Student: The target is ferrous iron transport protein A from Clostridiaceae, possibly just one domain of it: MKTLANLKPGQHGVVRELTAEGAVKQRFLDMGITRGVTITLERRAPFGDPLAVRLRGYSLSLRKDEAQKICLEDWT

The starting binder is a nanobody: QVQLQESGGGLVQPGGSLRLSCAASGSISRYNILGWYRQPPGKQREWVATILRIGMTLYADSVKGRFAISRDNAKNTVYLQMNDLKPEDTAVYYCNALKDARESWGQGTQVTVSS

The predicted pose of the binder on its target:
Amino acid sequence: MKTLANLKPGQHGVVRELTAEGAVKQRFLDMGITRGVTITLERRAPFGDPLAVRLRGYSLSLRKDEAQKICLEDWT
Amino acid sequence: QVQLQESGGGLVQPGGSLRLSCAASGSISRYNILGWYRQPPGKQREWVATILRIGMTLYADSVKGRFAISRDNAKNTVYLQMNDLKPEDTAVYYCNALKDARESWGQGTQVTVSS
Repeated sequence: MKTLANLKPGQHGVVRELTAEGAVKQRFLDMGITRGVTITLERRAPFGDPLAVRLRGYSLSLRKDEAQKICLEDWT
Repeated sequence: QVQLQESGGGLVQPGGSLRLSCAASGSISRYNILGWYRQPPGKQREWVATILRIGMTLYADSVKGRFAISRDNAKNTVYLQMNDLKPEDTAVYYCNALKDARESWGQGTQVTVSS
């Protein structure tokens, strides 16, 4: 299964599923990370963490372990 | 879904200010994301500003320092204060609200910045 953590800089995908639960899932929703949104990986820090991602016109910083819980479809 | 209605648009001279309001038909405190977008004449709709449920505000580079988004949960209203307006800010402005994966859009309010 391809997740946000698997993208290369410049790639994007559409969120299909969030595998996070409880407070972590609620935090994703509060940041606008929902099913159907297009997320682009903008860059990674030198050691692969954190990730800068873009969605809905704005950018957020995510940890790799968070990004592994964001399943994508239609990635390019 | 909540119904949204924008107001406060109009004609203003360059350098002027306007405050847009977005009245919601229900509580906005439950919404994850509230935002403003705009559609300039002949162009695609573009993001302007967002306020997250936790209070964090985000702005497009073109409006940083000039526009301020805010919310009043008691009045179920989202605001966009627009200062130092420029002709390129001319657009129809739309309010947007997101709860989970469900979006609601207003009908838009026209802002025209012209001599």

Where does it sit?

Tutor: On a patch of the target made of helical Leu29, Asp30 and Met31, strand residues Tyr58, Ser59 and Leu60, and loop residues Gly32, Thr34, Arg35, Arg56 and Gly57. All structures and binding changes here are computed, not measured. Numbering runs sequentially along each chain rather than following an antibody scheme.

The binder's CDR1 lies against target residues 29 to 32. In CDR2, Arg53 forms a salt bridge with target Asp30, while Thr50 and Leu58 rest on target Tyr58, as does framework Trp47. Framework Tyr37 and the CDR3 residues Leu98 and Glu103 hold target Arg56.

Student: What does p.Ile33Leu/p.Thr50Arg/p.Ala101Pro/p.Glu103Tyr do, across all three CDRs?

Tutor: It is predicted to bind more weakly than the start, and cannot be placed reliably. Tyrosine cannot replace Glu103's salt bridge to target Arg56, and arginine may crowd target Tyr58, but the edits cannot be judged separately.

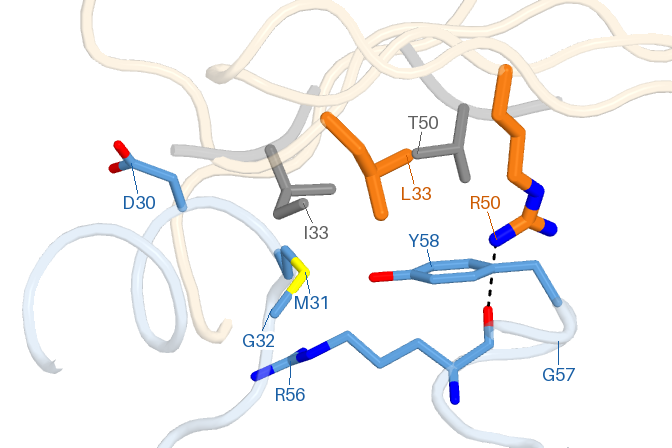
Edits p.Ile33Leu/p.Thr50Arg near target Met31, Gly32 and Tyr58, with old side chains gray, new ones orange and target residues blue. Dashes in these pictures mark polar contacts in a single prediction; only those that persist from model to model count as bonds in the text.

Student: And p.Thr50Ile/p.Arg53Gln/p.Asp100Thr/p.Ala101Lys, in CDR2 and CDR3?

Tutor: Predicted affinity decreases, again without a dependable pose. Glutamine gives up the charge that paired with target Asp30, and Lys101 could bring positive charge near target Arg35. Neither is established as the cause.

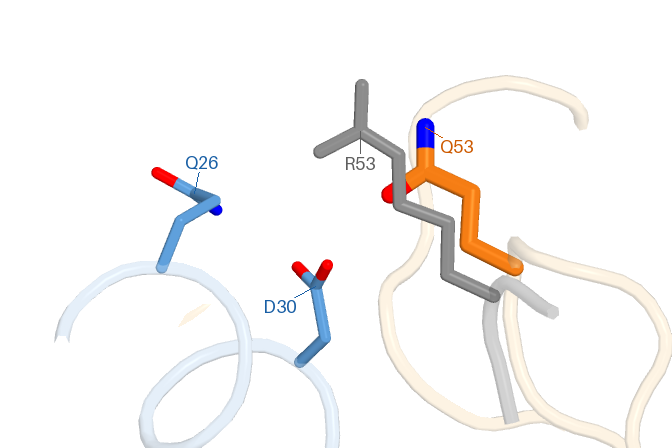
The p.Arg53Gln edit beside target Gln26 and Asp30.

Student: What about p.Leu98Ile alone, in CDR3?

Tutor: Predicted binding is essentially unchanged. Both isomers lie against target Arg56, so that contact seems to tolerate either branching pattern. The start remains the best design so far.

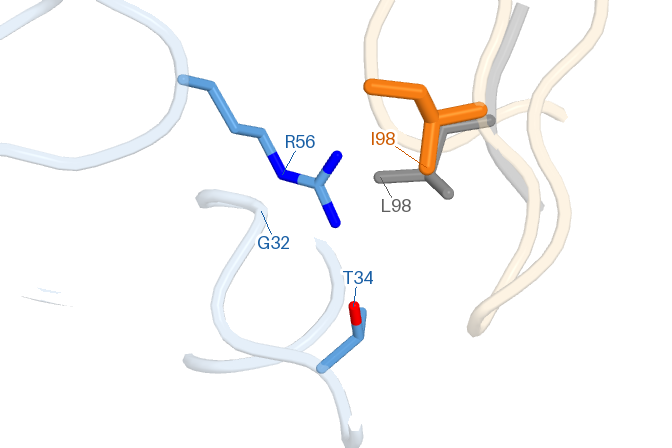
The p.Leu98Ile edit with target Gly32, Thr34 and Arg56.

Student: How does p.Leu52Arg fare in CDR2?

Tutor: The calculation disfavors it. Leu52 only grazes target Asp30 and Tyr58, and the arginine variant has no trustworthy pose. Despite the nearby acid, a long charged side chain may be hard to accommodate here.

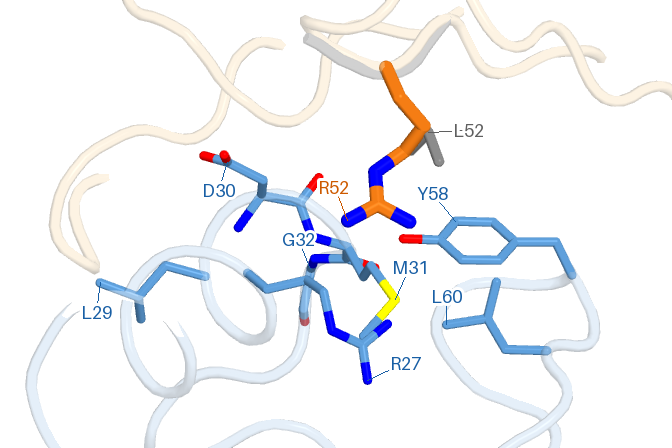
The p.Leu52Arg variant overlaid on the earlier pose, near target Asp30, Met31 and Tyr58.

Student: What if CDR3 loses a charge through p.Asp100Asn?

Tutor: Predicted affinity stays about level. Acid and amide alike just brush target Leu29 and Thr34, suggesting that this charge contributes little. The edit is not kept.

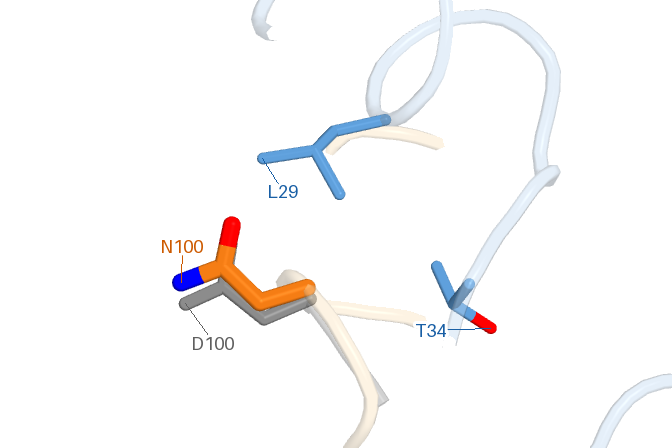
The p.Asp100Asn edit near target Leu29 and Thr34.

Student: And if CDR1 gains one through p.Asn32Asp?

Tutor: The calculation is roughly indifferent. Asn32 touches target Leu29 and hydrogen-bonds to target Asp30, whereas aspartate, perhaps repelled, makes no lasting contact. Binder Ile33 also loses target Gly32. CDR2 may compensate: Leu52 settles on target Tyr58, Ile54 meets target Asp30, and Arg53 gains a backbone hydrogen bond to that same aspartate. The start still stands.

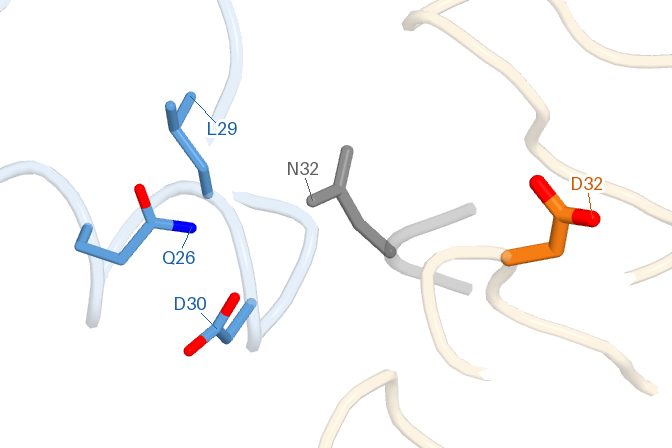
The p.Asn32Asp edit with target Gln26, Leu29 and Asp30.

Student: What happens with p.Arg53Gly in CDR2?

Tutor: It is predicted to bind more tightly and becomes the best design so far. The salt bridge to target Asp30 gives way to a hydrogen bond between the two backbones. Binder Leu52 now rests on target Tyr58, though Asn32 loses its packing against target Asp30. An exposed salt bridge often yields little, because both charges are already well hydrated, and glycine may let the loop settle more comfortably.

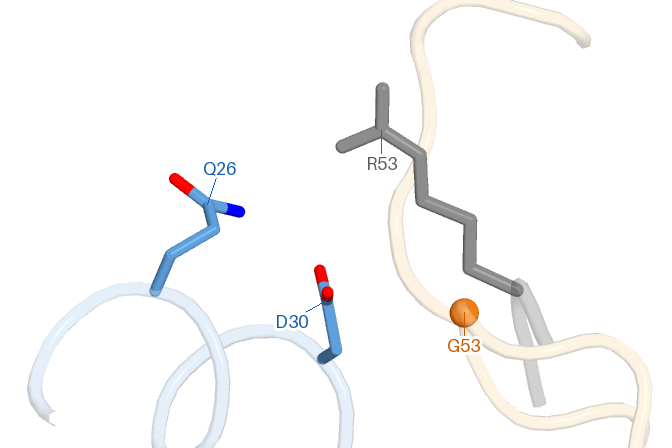
The p.Arg53Gly edit beside target Gln26 and Asp30.

Student: Building on that, what about p.Ala101Leu in CDR3?

Tutor: That is predicted to impair binding. Alanine skims target Thr34 and Arg35, while leucine presses against Thr34. However, binder Asn32 loses its contact with target Leu29, and Ile33 loses target Gly32. The added bulk may shift the binder at CDR1's expense.

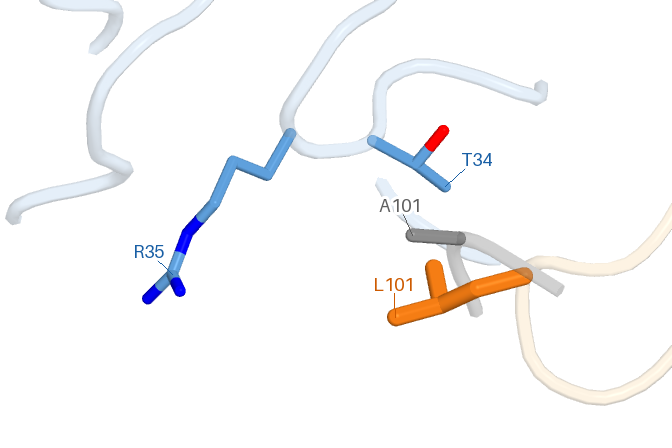
The p.Ala101Leu edit near target Thr34 and Arg35.

Student: How about p.Ile33Pro in CDR1?

Tutor: Predicted affinity increases, so Pro33 joins Gly53 in the best design so far. Proline covers target Met31 and Gly32 as isoleucine did, and binder Leu98 now reaches target Gly32 too. The compact ring may fit this surface better or steady the loop. The gain comes even though Asn32 loses its packing on target Leu29 and its hydrogen bond to target Asp30.

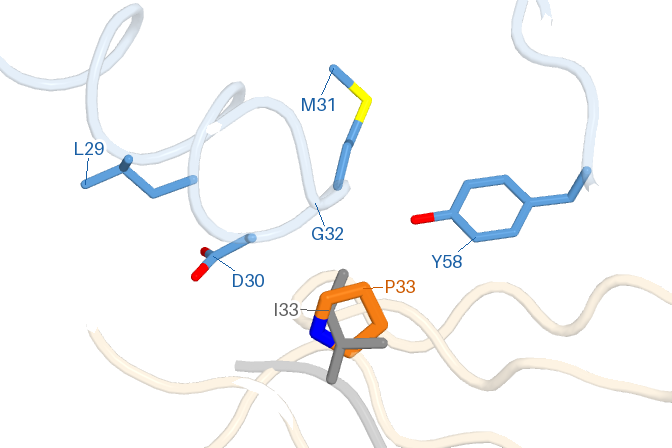
The p.Ile33Pro edit against target Asp30, Met31 and Gly32.

Student: What comes of p.Thr50Leu/p.Leu98Trp/p.Ala101Phe/p.Glu103Asp, in CDR2 and CDR3?

Tutor: Predicted affinity decreases sharply, and no convincing complex emerges. Large rings may crowd the target surface around Gly32 and Thr34, while the shorter Asp103 may struggle to reach target Arg56. Their individual effects are unknown.

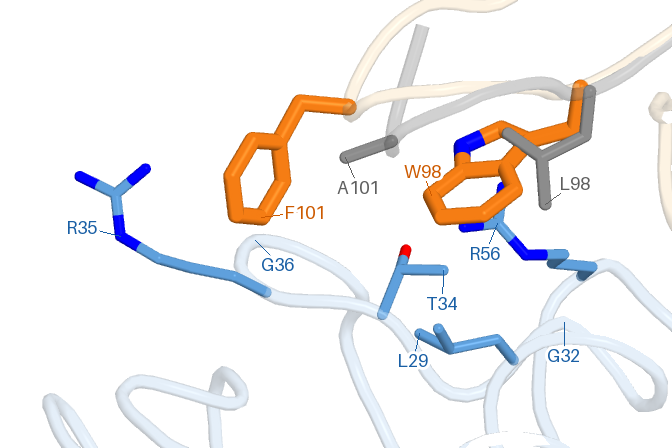
Edits p.Leu98Trp/p.Ala101Phe overlaid on the earlier pose, near target Gly32, Thr34, Arg35 and Arg56.

Student: And p.Leu52Gln/p.Ile54Thr/p.Leu58Ile/p.Ala101Tyr, in the same loops?

Tutor: This variant is strongly disfavored by the calculation, with its placement uncertain. In the best design so far, Leu52 lies against target Met31 and Tyr58, a hydrophobic pairing that polar glutamine might weaken. The reshaped residue 58 or bulky Tyr101 could also contribute.

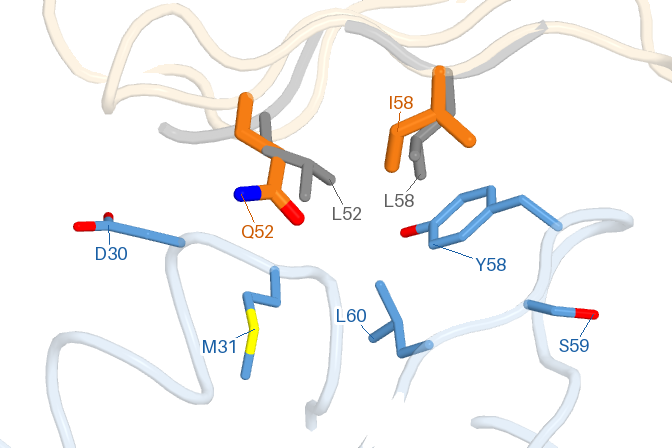
Edits p.Leu52Gln/p.Leu58Ile overlaid on the earlier pose, near target Met31, Tyr58 and Leu60.

Student: What does p.Ala101Thr do by itself?

Tutor: It is predicted to bind more weakly. Threonine, like alanine, only skims target Thr34 and Arg35, so the contacts don't explain the loss. Together with the leucine result, it suggests that this position prefers to stay small.

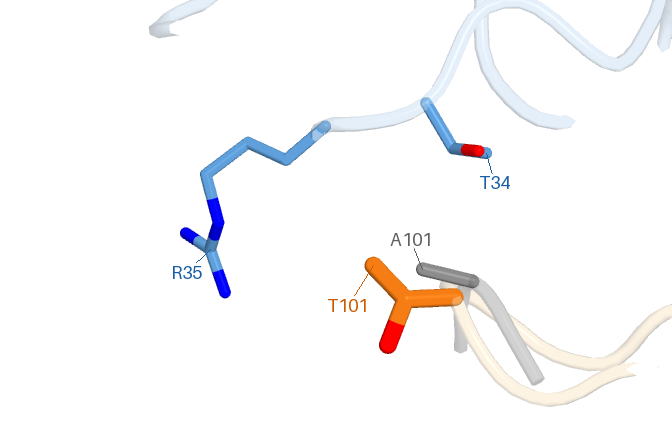
The p.Ala101Thr edit near target Thr34 and Arg35.

Student: How does p.Pro33Ile/p.Ile54Asn/p.Thr57Leu/p.Leu58Val compare, in CDR1 and CDR2?

Tutor: The calculation disfavors it. Ile33 touches target Asp30, Met31 and Gly32, but binder Leu98 loses target Gly32, and the shorter Val58 hardly reaches target Tyr58. Position 54 still grazes target Asp30, and position 57 stays out of contact. Undoing the proline and thinning the cover on the tyrosine are both plausible costs.

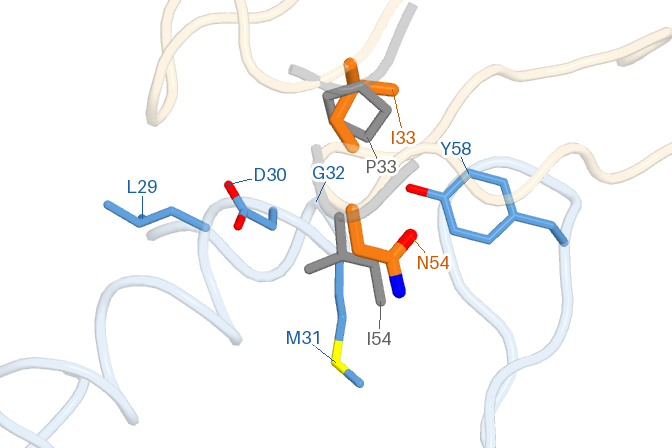
Edits p.Pro33Ile/p.Ile54Asn near target Asp30, Met31 and Gly32.

Student: What about p.Arg102Tyr in CDR3?

Tutor: Predicted binding hardly moves. Neither side chain makes a steady contact with the target, which probably explains why such different chemistry matters so little. The edit is not retained.

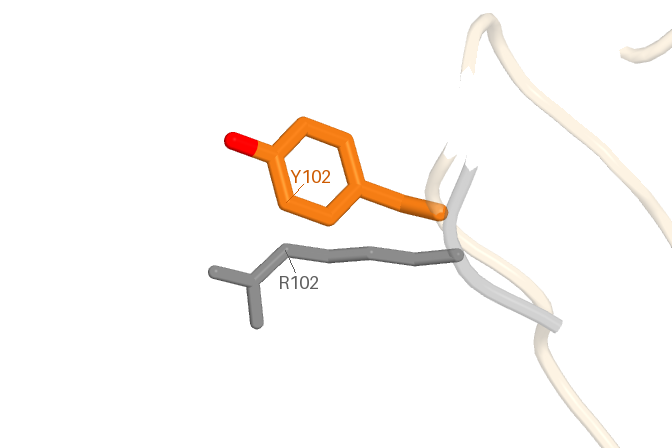
The p.Arg102Tyr edit, with no target residue close enough to draw.

Student: And p.Leu52His/p.Ile54Tyr/p.Leu98Ser/p.Ala101Trp, in CDR2 and CDR3?

Tutor: It is predicted to bind far more weakly and lacks a reliable pose. Two hydrophobic contacts are at risk, Leu52 on target Met31 and Tyr58, and Leu98 on target Gly32 and Arg56. Large rings also arrive at the margins, so no single cause can be picked out.

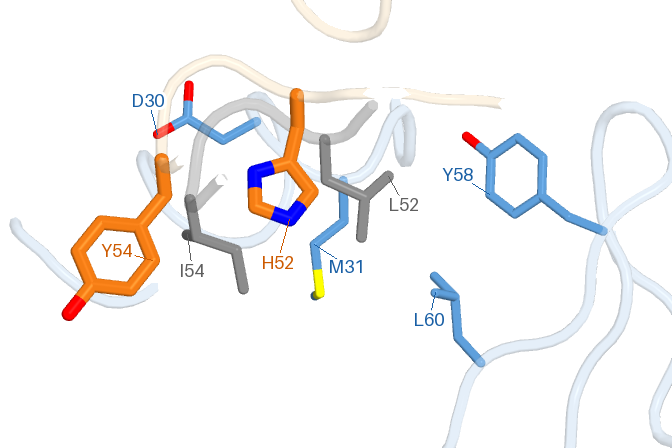
Edits p.Leu52His/p.Ile54Tyr overlaid on the earlier pose, near target Asp30, Met31 and Tyr58.

Student: What of p.Asn32Val/p.Thr50Pro/p.Leu52Phe/p.Ala101Asp, spanning the three CDRs?

Tutor: Predicted affinity decreases steeply, leaving the pose unresolved. Thr50 and Leu52 both touch target Tyr58. Proline could distort the binder's backbone there, and phenylalanine may be too large, but the other edits cannot be excluded.

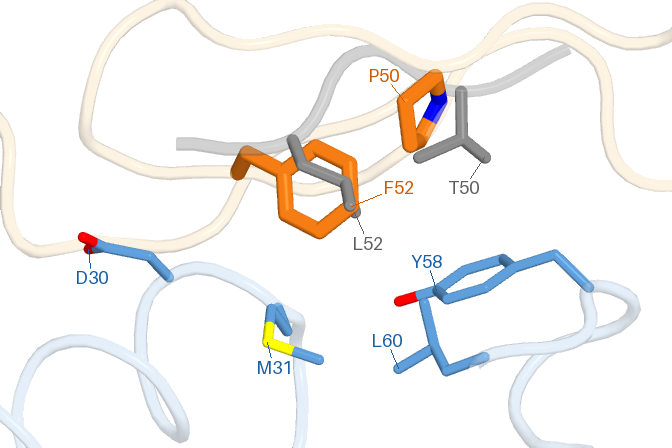
Edits p.Thr50Pro/p.Leu52Phe near target Met31, Tyr58 and Leu60.

Student: How does p.Ile54Gly/p.Leu98Ile/p.Lys99Arg/p.Arg102Tyr do, in CDR2 and CDR3?

Tutor: It is predicted to improve binding, and all four edits enter the best design so far. Gly54 drops a faint contact with target Asp30. Ile98 keeps target Arg56 but leaves Gly32, while positions 99 and 102 remain out of contact. The unedited Asp100 gains a hydrogen bond to target Thr34 involving backbone, perhaps because CDR3 settles differently. The edits at 98 and 102 were each neutral alone in earlier designs, so the gain could come from the other two or from the combination.

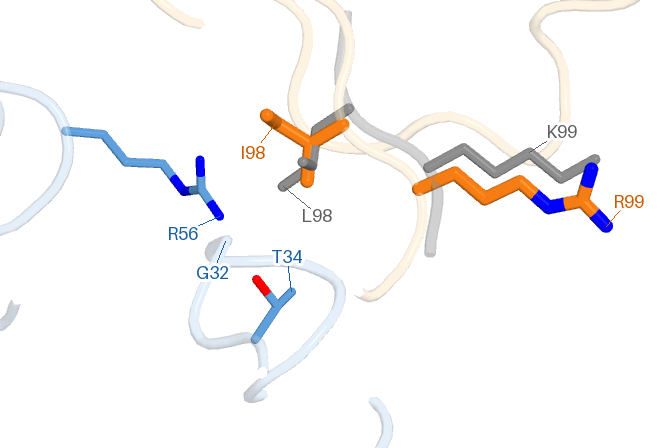
Edits p.Leu98Ile/p.Lys99Arg near target Gly32, Thr34 and Arg56.

Student: What does p.Leu52His do alone on that design?

Tutor: It is predicted to impair binding severely. Histidine keeps leucine's contacts with target Met31 and Tyr58 and even adds a hydrogen bond to the backbone of target Asp30, so contacts alone don't account for this. Tucking a polar ring against hydrophobic side chains may cost more in lost hydration than the bond repays.

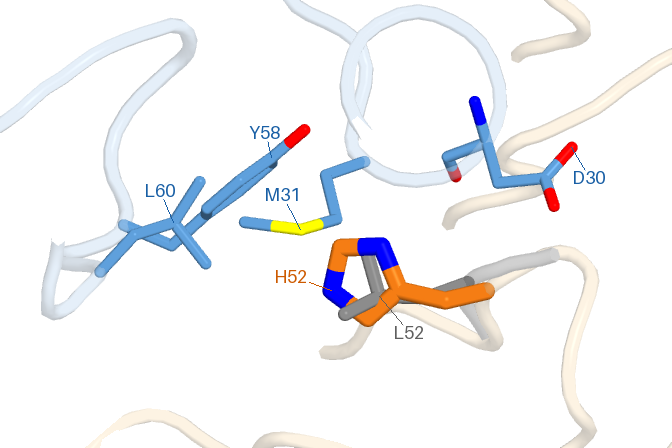
The p.Leu52His edit with target Asp30, Met31, Tyr58 and Leu60.

Student: And p.Pro33Val/p.Leu52Asp/p.Gly53Asn/p.Ile98Met, across the CDRs?

Tutor: The calculation strongly disfavors it and finds no secure placement. Asp52 would put a negative charge against target Met31 and Tyr58, close to Asp30. The variant also removes the favored Pro33 and Gly53 and alters the contact with target Arg56, so the loss may have several sources.

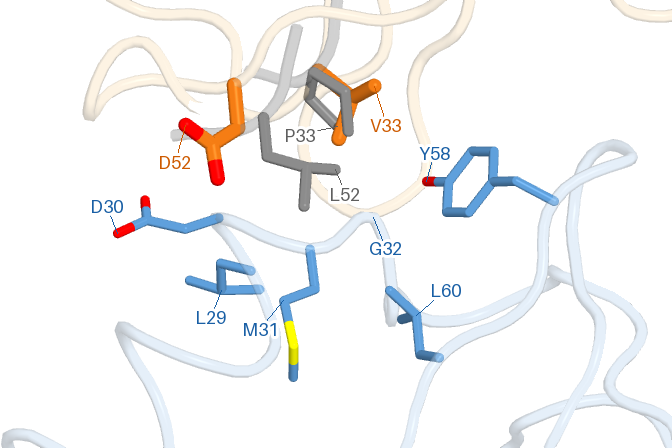
Edits p.Pro33Val/p.Leu52Asp overlaid on the earlier pose, near target Asp30, Met31, Gly32 and Tyr58.

Student: Which design is best overall?

Tutor: The one carrying p.Ile33Pro/p.Arg53Gly/p.Ile54Gly/p.Leu98Ile/p.Lys99Arg/p.Arg102Tyr. It is predicted to bind much more tightly than the start, with a confidently modelled interface. Its sequence is: QVQLQESGGGLVQPGGSLRLSCAASGSISRYNPLGWYRQPPGKQREWVATILGGGMTLYADSVKGRFAISRDNAKNTVYLQMNDLKPEDTAVYYCNAIRDAYESWGQGTQVTVSS

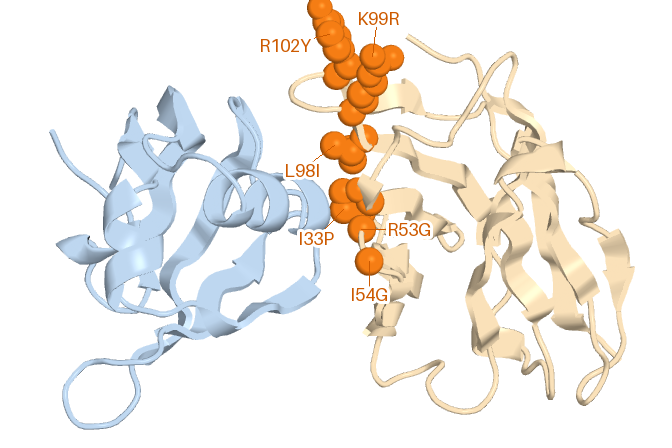
The whole final complex, with the target pale blue, the binder pale orange and side chains that differ from the start as orange spheres.

Student: So what does this target want from a binder?

Tutor: The predictions favor compact residues along the target's Asp30 to Gly32 stretch: proline at binder position 33, and glycine at 53, whose backbone bonds to Asp30. They favor leucine at 52 against target Met31 and Tyr58, with binder Trp47, Thr50 and Leu58 also covering that tyrosine.

Target Arg56 is held by leucine or isoleucine at 98, a salt bridge from Glu103 and a hydrogen bond from Tyr37 to its backbone, while binder Asp100 bonds to target Thr34. Tyr37 and Trp47 are never varied, and positions 50, 58 and 103 change only in combinations, so their ideal side chains are less certain.

The predictions argue against polar or charged residues at 52 and against enlarging Ala101. They also caution against counting on an extra contact or hydrogen bond, since either can accompany weaker modelled binding.